# Designing a nanobody against the pyocin activator protein PrtN

The target is the pyocin activator protein PrtN from Comamonadaceae.

Target sequence: MSILTQMVLIEKHGLRVDLEGLAKILDTTPPNLRRRISEQTLQIPTYVDGGKRWADIRDVAEYLDARRAEARQMHAHGARGLEVV

Starting nanobody, numbered sequentially along its chain: QVQLVESGGGSVQAGGSLRLSCAASGSNYQFNISGWYRQAPGKQRELVAAIDEDGDSDYADFVKGRFTISRDNAKNTVYLQMNSLKPEDTAVYYCKAMRLLYSGSPRVYDYWGQGTQVTVSS

Backbone model:
């Protein structure tokens, strides 16, 4: 996990984000996130605290780092269409 | 009353080295993350390097292999060793320290130094 990524996200969002904040980061909507959570297809852990659903910023940073690494691997090898999970 | 004081800036010719220091006072604890930013005139401030409480470090691509961040917990001081300096490294360098409190409602406390000028002539 990149310390720089973590630092940038903490500066913008604090130590956790609610579903609205997470939706902005992932360029989607809160209803879509709720659906993916219900279907167990969201790859970012979430939890409930104080009547709100949250994602820990460290888990968000880890997800973004993984997506960057995947994209860089596919670019370096010429978009082979390999599934990376 | 936490105060961060940078030192070690100055003028140097290209290819030279400088060591920046960031001493913290008024704190009885380690910061969770400390880092260095820089800002050149007319440009946005950019993150250069960071070090966490476990001693793991991370660097922006534009300084990788040339700069080293480190810390001395006994002195509550963070360092940036800058080698192979280029004119493009000319900027005001700022240190930042962060305390991350995860219990209860999570909180971030961050502290900034006043900045120290680094000038690299060709």
């Amino acid at each position: 996990m990149s310390i720089l990524t973590q630092m940038v996200l903490i500066e913008k969002h604090g130590l956790r984000v609610d579903l609205e904040g997470l939706a902005k980061i992932l360029d989607t909507t809160p209803p879509n996130l709720r659906r993916r959570i219900s279907e167990q297809t969201l790859q970012i852990p979430t939890y409930v605290d104080g009547g709100k659903r949250w994602a820990d910023i460290r888990d968000v940073a880890e997800y973004l780092d993984a997506r960057r690494a995947e994209a860089r691997q596919m670019h370096a090898h010429g978009a082979r269409g390999l599934e990376v999970v | 009353q936490v105060q961060l004081v940078e030192s070690g800036g100055g003028s140097v010719q290209a290819g030279g080295s400088l060591r920046l220091s960031c001493a913290a006072s008024g704190s009885n604890y380690q910061f969770n993350i400390s880092g260095w930013y820089r800002q050149a005139p007319g440009k946005q401030r950019e993150l250069v390097a960071a070090i966490d409480e476990d001693g793991d470090s991370d660097y922006a691509d534009f300084v990788k292999g040339r700069f080293t961040i480190s810390r001395d917990n006994a002195k509550n001081t963070v360092y940036l060793q800058m080698n192979s300096l280029k004119p493009e490294d000319t900027a005001v360098y700022y240190c930042k320290a962060m305390r991350l409190l995860y219990s209860g409602s999570p909180r971030v406390y961050d502290y900034w130094g006043q900045g120290t000028q680094v000038t690299v002539s060709s």

All structures and outcomes here are computed predictions, not laboratory measurements.

## 1. Positions 59 and 108

Changing the binder's Y to F at position 59 and V to F at position 108 was predicted to improve binding. In CDR2, either ring at 59 only grazed the target's L4. In CDR3, F108 kept valine's contacts with the target's I10 and L15 and also reached G14. Fuller coverage of this nonpolar patch may have helped, though the edits were tested together. This variant became the working design.

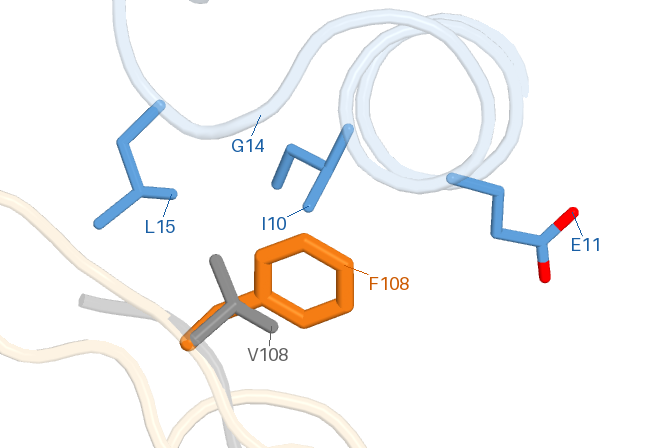
V to F at position 108 beside the target's I10, E11, G14 and L15, with the old side chain gray, the new one orange and target residues blue. Dashes in these pictures mark polar contacts in a single prediction; a bond that most other predictions lack is treated as absent in the text.

## 2. Positions 58 and 101

With D to Y at position 58 and L to Y at position 101, the nanobody was far less likely to bind, by the model. No reliable pose emerged. In CDR2, D58 had hydrogen-bonded to the target's S2 and the backbone of I3 and L4, whereas L101 in CDR3 had only brushed the target's L15. Losing those bonds is a plausible cause, but not an isolated one. Both edits were dropped.

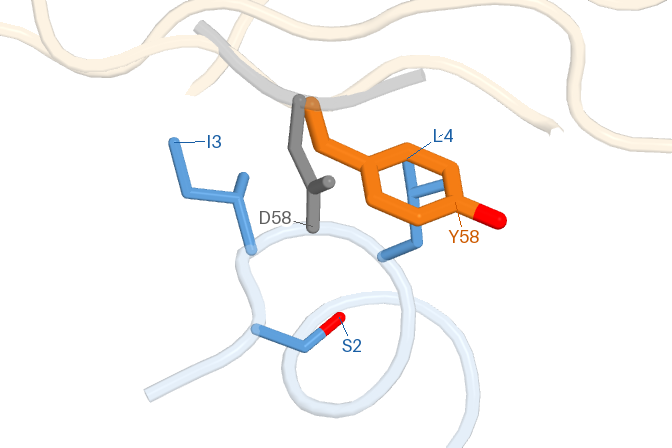
D to Y at position 58, overlaid on the earlier pose beside the target's S2, I3 and L4.

## 3. Position 110

D to S at position 110 came out ahead in the prediction. This CDR3 aspartate had lacked a stable partner, while serine hydrogen-bonded to the target's E11, plausibly helped by the removal of a nearby like charge. The binder's F108 now also packed against E11, although its Y37 and D58 lost their hydrogen bonds to the target's E11 and S2, respectively. The working design gained S110.

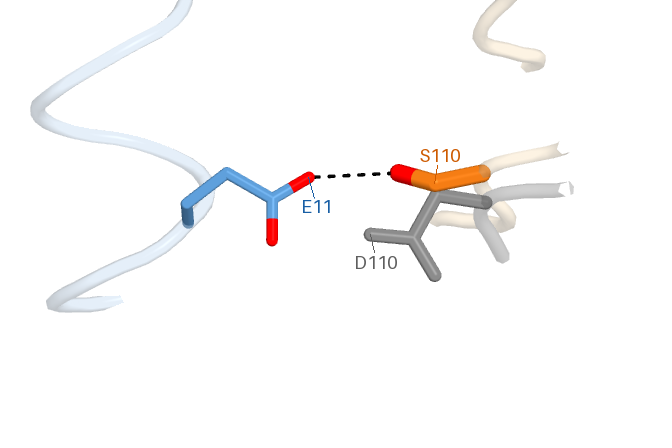
D to S at position 110, with the target's E11.

## 4. Positions 33 and 58

The variant with I to L at position 33 and D to W at position 58 was predicted to bind more weakly. In CDR1, leucine kept isoleucine's contacts with the target's Q6 and M7. Tryptophan still lay against the target's I3 and L4 but lost their backbone hydrogen bonds and a contact with M1. A salt bridge from the binder's D61 to the target's R68 also disappeared. The contacts cast suspicion on position 58 without proving it responsible. Neither edit was kept.

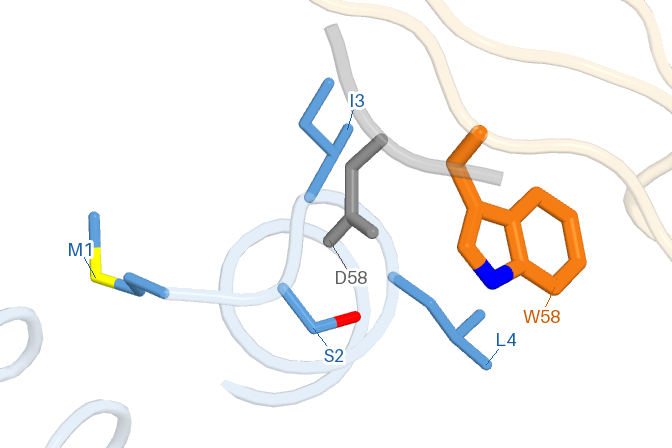
D to W at position 58, near the target's M1, S2, I3 and L4.

## 5. Position 96

K to Q at position 96 left predicted binding about the same. The CDR3 lysine's salt bridge with the target's E11 became a hydrogen bond, suggesting that a neutral donor can serve here. The binder's M98 gained contact with E11, while its Y37 lost contact with the target's M7. The working design retained lysine.

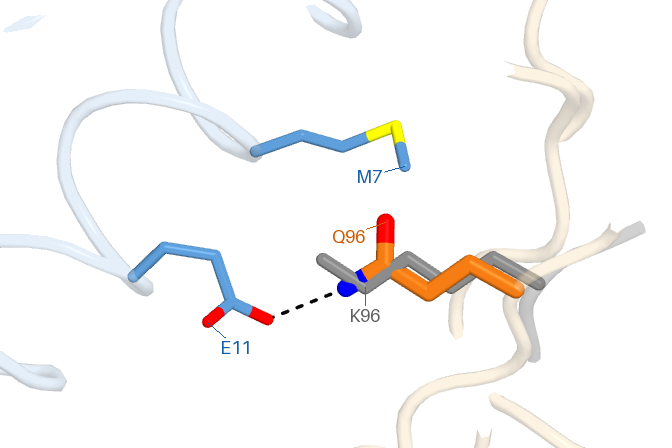
K to Q at position 96, beside the target's M7 and E11.

## 6. Position 59

Reverting F to Y at position 59 made little difference to predicted binding. Both rings made only glancing contact with the target's L4, so the hydroxyl seemed unimportant. This points to F108 as the source of the first variant's gain. F59 stayed.

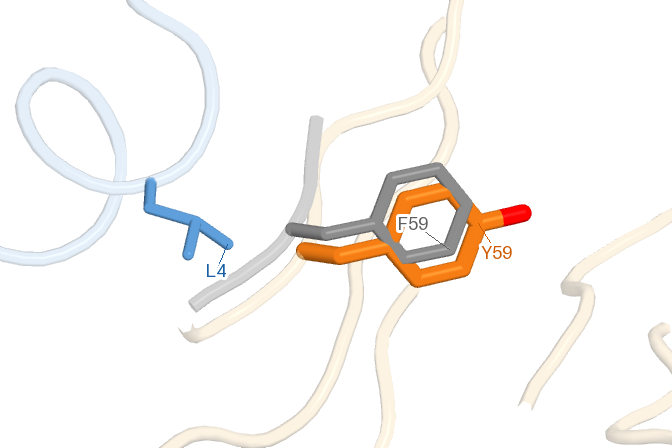
F to Y at position 59, with the target's L4.

## 7. Position 107

After R to Q at position 107, the nanobody was about as likely to bind, by the model. Both side chains at this CDR3 position only skimmed the target's L15, so the positive charge apparently contributed little. The edit was not adopted.

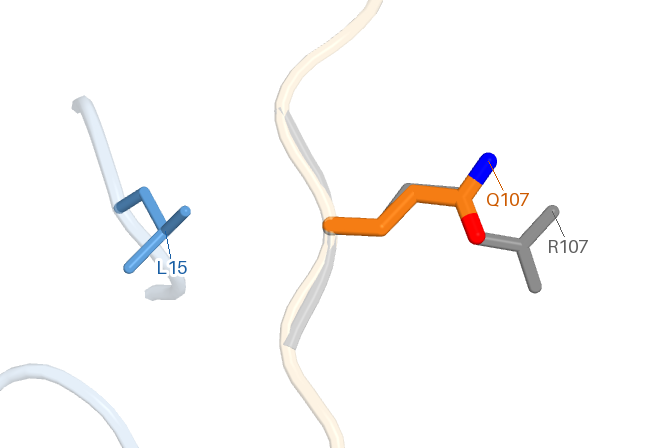
R to Q at position 107, near the target's L15.

## 8. Position 58

D to I at position 58 was predicted to impair binding severely. Isoleucine packed against the target's I3 and L4, but its side chain could not accept hydrogen bonds from their backbone. Aspartate suits the start of a helix, where backbone NH groups lack partners, and this single edit suggests that nonpolar packing was no substitute. The binder's D61 also lost its salt bridge to the target's R68, and its L47 lost the target's M7. D58 was retained.

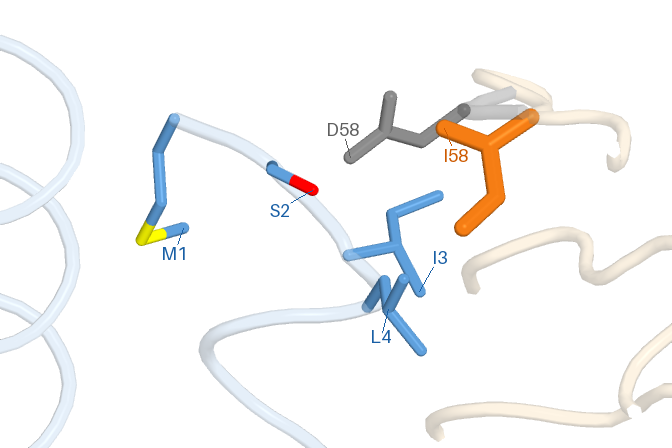
D to I at position 58, beside the target's M1, S2, I3 and L4.

## 9. Positions 50 and 102

Combining A to W at position 50 with Y to V at position 102 came out far behind in the prediction. The model could not place this variant with confidence. In CDR2, A50 had lightly touched the target's I3, L4 and M7, where tryptophan might not fit. In CDR3, Y102 had packed against the target's L15 and R58 and hydrogen-bonded to R58, which valine's side chain cannot do. Either edit could have been responsible, and both were discarded.

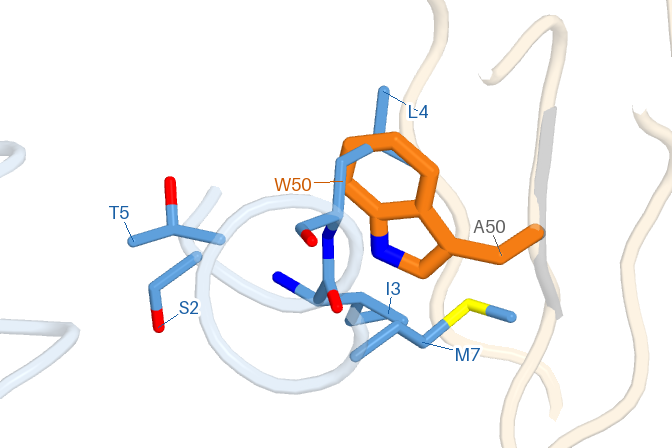
A to W at position 50, overlaid on the earlier pose with the target's S2, I3, L4, T5 and M7.

## 10. Position 107

R to K at position 107 had no clear effect on predicted binding. Lysine kept the charge and the marginal contact with the target's L15. Together with the glutamine result, this suggested a tolerant position at the edge of the interface. Arginine remained.

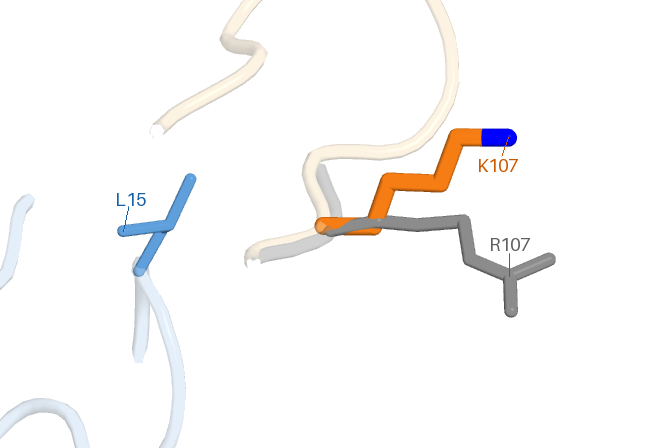
R to K at position 107, with the target's L15.

## 11. Position 96

With K to W at position 96, the nanobody was predicted to bind much more weakly. Tryptophan gave up the salt bridge with the target's E11 and packed against M7 instead. The binder's M98 lost M7 and gained E11, and its D61 lost the target's R68. Since glutamine had been tolerated, the likely problem was bulk or the missing polar bond, rather than charge alone. The edit was rejected.

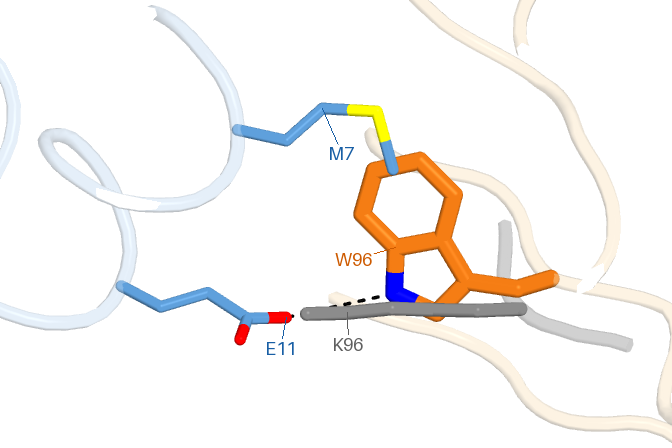
K to W at position 96, near the target's M7 and E11.

## 12. Position 108

F to R at position 108 made binding far less likely, by the model. Arginine still touched the target's I10, E11 and L15, and even hydrogen-bonded to the backbone of I10 and E11, but it lost G14. The binder's D58 traded its bond to the target's L4 backbone for one to S2, and its Y102 lost the hydrogen bond to the target's R58. The new bonds apparently could not replace a flat, nonpolar ring. F108 stayed.

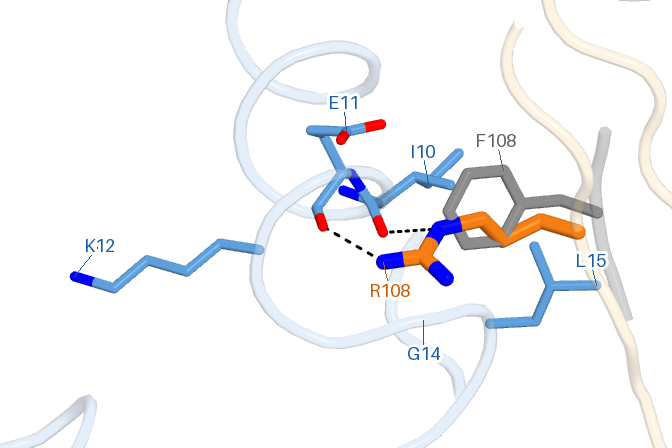
F to R at position 108, among the target's I10, E11, K12, G14 and L15.

## 13. Position 33

The variant with I to S at position 33 came out behind in the prediction. Serine kept contact with the target's M7 but lost Q6, and the binder's Y37 also lost M7. A small polar residue probably covered this helix face less well. The working design kept isoleucine.

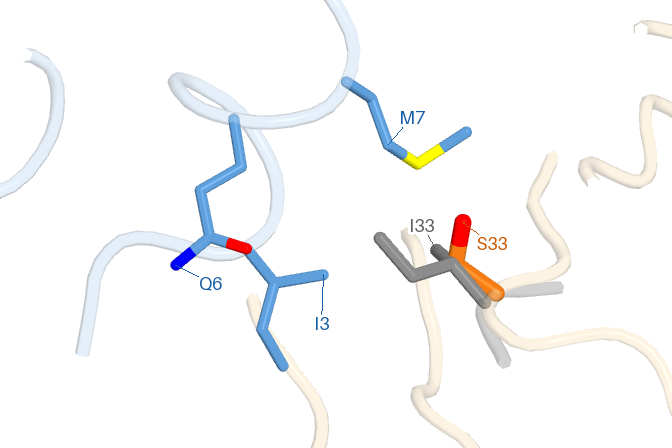
I to S at position 33, beside the target's I3, Q6 and M7.

## 14. Position 100

L to K at position 100 was predicted to impair binding sharply. This CDR3 leucine had packed against the target's I10 and L15, and the lysine variant yielded no dependable pose. Burying a charge against those hydrophobic side chains would probably be costly. The edit was dropped.

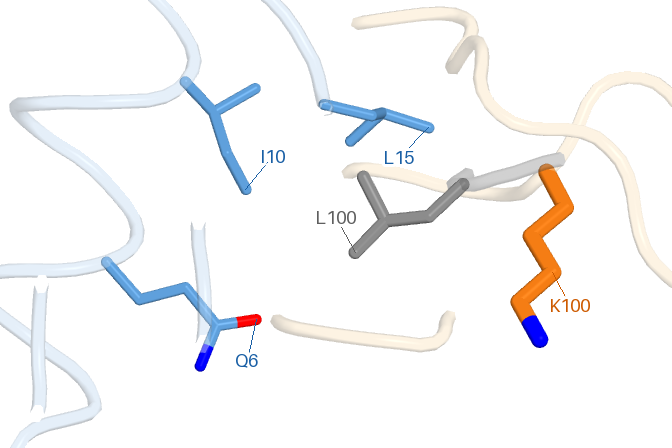
L to K at position 100, overlaid on the earlier pose near the target's Q6, I10 and L15.

## 15. Position 106

With P to Y at position 106, the nanobody was predicted to bind more tightly. Both residues at this CDR3 position packed against the target's L15 and R16, and the binder's I33 gained contact with the target's I3. The unchanged partners at 106 do not explain the gain, though a broader ring may have covered them better. Y106 joined the working design.

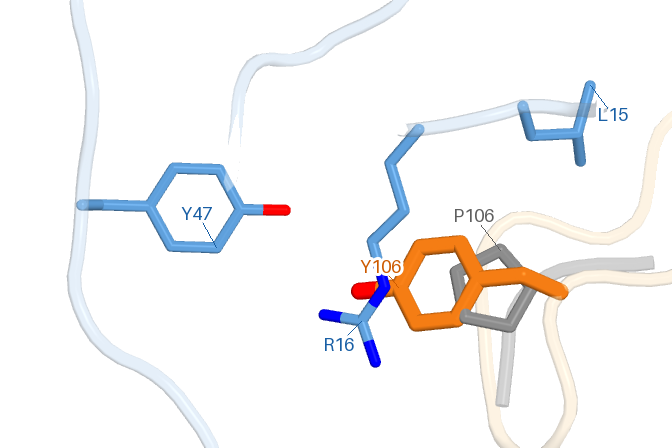
P to Y at position 106, with the target's L15, R16 and Y47.

## 16. Positions 33 and 108

Pairing I to L at position 33 with F to V at position 108 was predicted to impair binding. Isoleucine had packed against the target's I3 and M7, whereas leucine only brushed I3, Q6, M7 and I10. Valine kept the target's I10 and L15 but lost E11 and G14. The binder's S110 also lost its hydrogen bond to E11. Packing thinned at both sites, so neither edit could be blamed alone, and neither was kept.

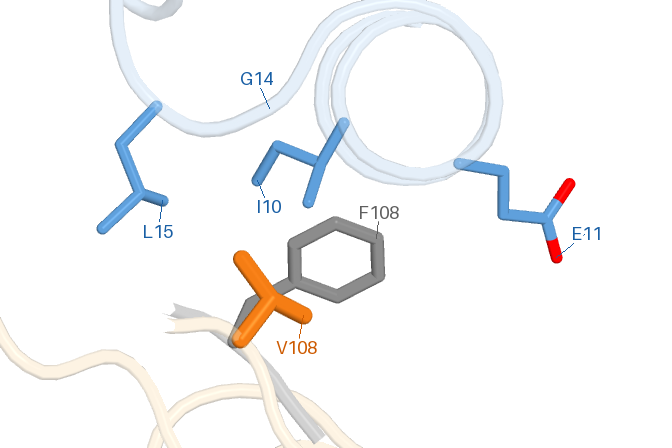
F to V at position 108, beside the target's I10, E11, G14 and L15.

## The resulting design

The best design was variant 15, carrying F59, Y106, F108 and S110. It came out far ahead of the starting nanobody in the prediction, with a confidently modelled interface.

Its sequence: QVQLVESGGGSVQAGGSLRLSCAASGSNYQFNISGWYRQAPGKQRELVAAIDEDGDSDFADFVKGRFTISRDNAKNTVYLQMNSLKPEDTAVYYCKAMRLLYSGSYRFYSYWGQGTQVTVSS

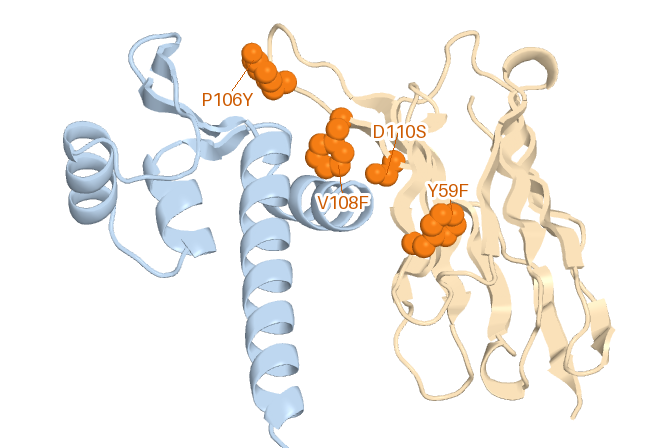
The final complex, with the target pale blue, the binder pale orange and side chains that differ from the start as orange spheres.

## What this target wants from a binder

The predictions favored nonpolar cover along the target's first helix and the following loop. That meant the binder's I33 against I3 and M7, L100 against I10 and L15, and aromatic rings at 106 and 108 around L15. The binder's Y37, L47, M98 and Y102 added packing, although none was tested alone.

Polar groups were favored at specific sites: aspartate at binder position 58 for the backbone of the target's I3 and L4, and, for the target's E11, lysine or glutamine at 96 and serine in place of aspartate at 110. Binder positions 59 and 107 tolerated the changes tried.

The predictions argued against hydrophobic replacements for the binder's D58, tryptophan at 96, serine at 33, and positive charges at 100 or 108, where the binder met the target's nonpolar patch.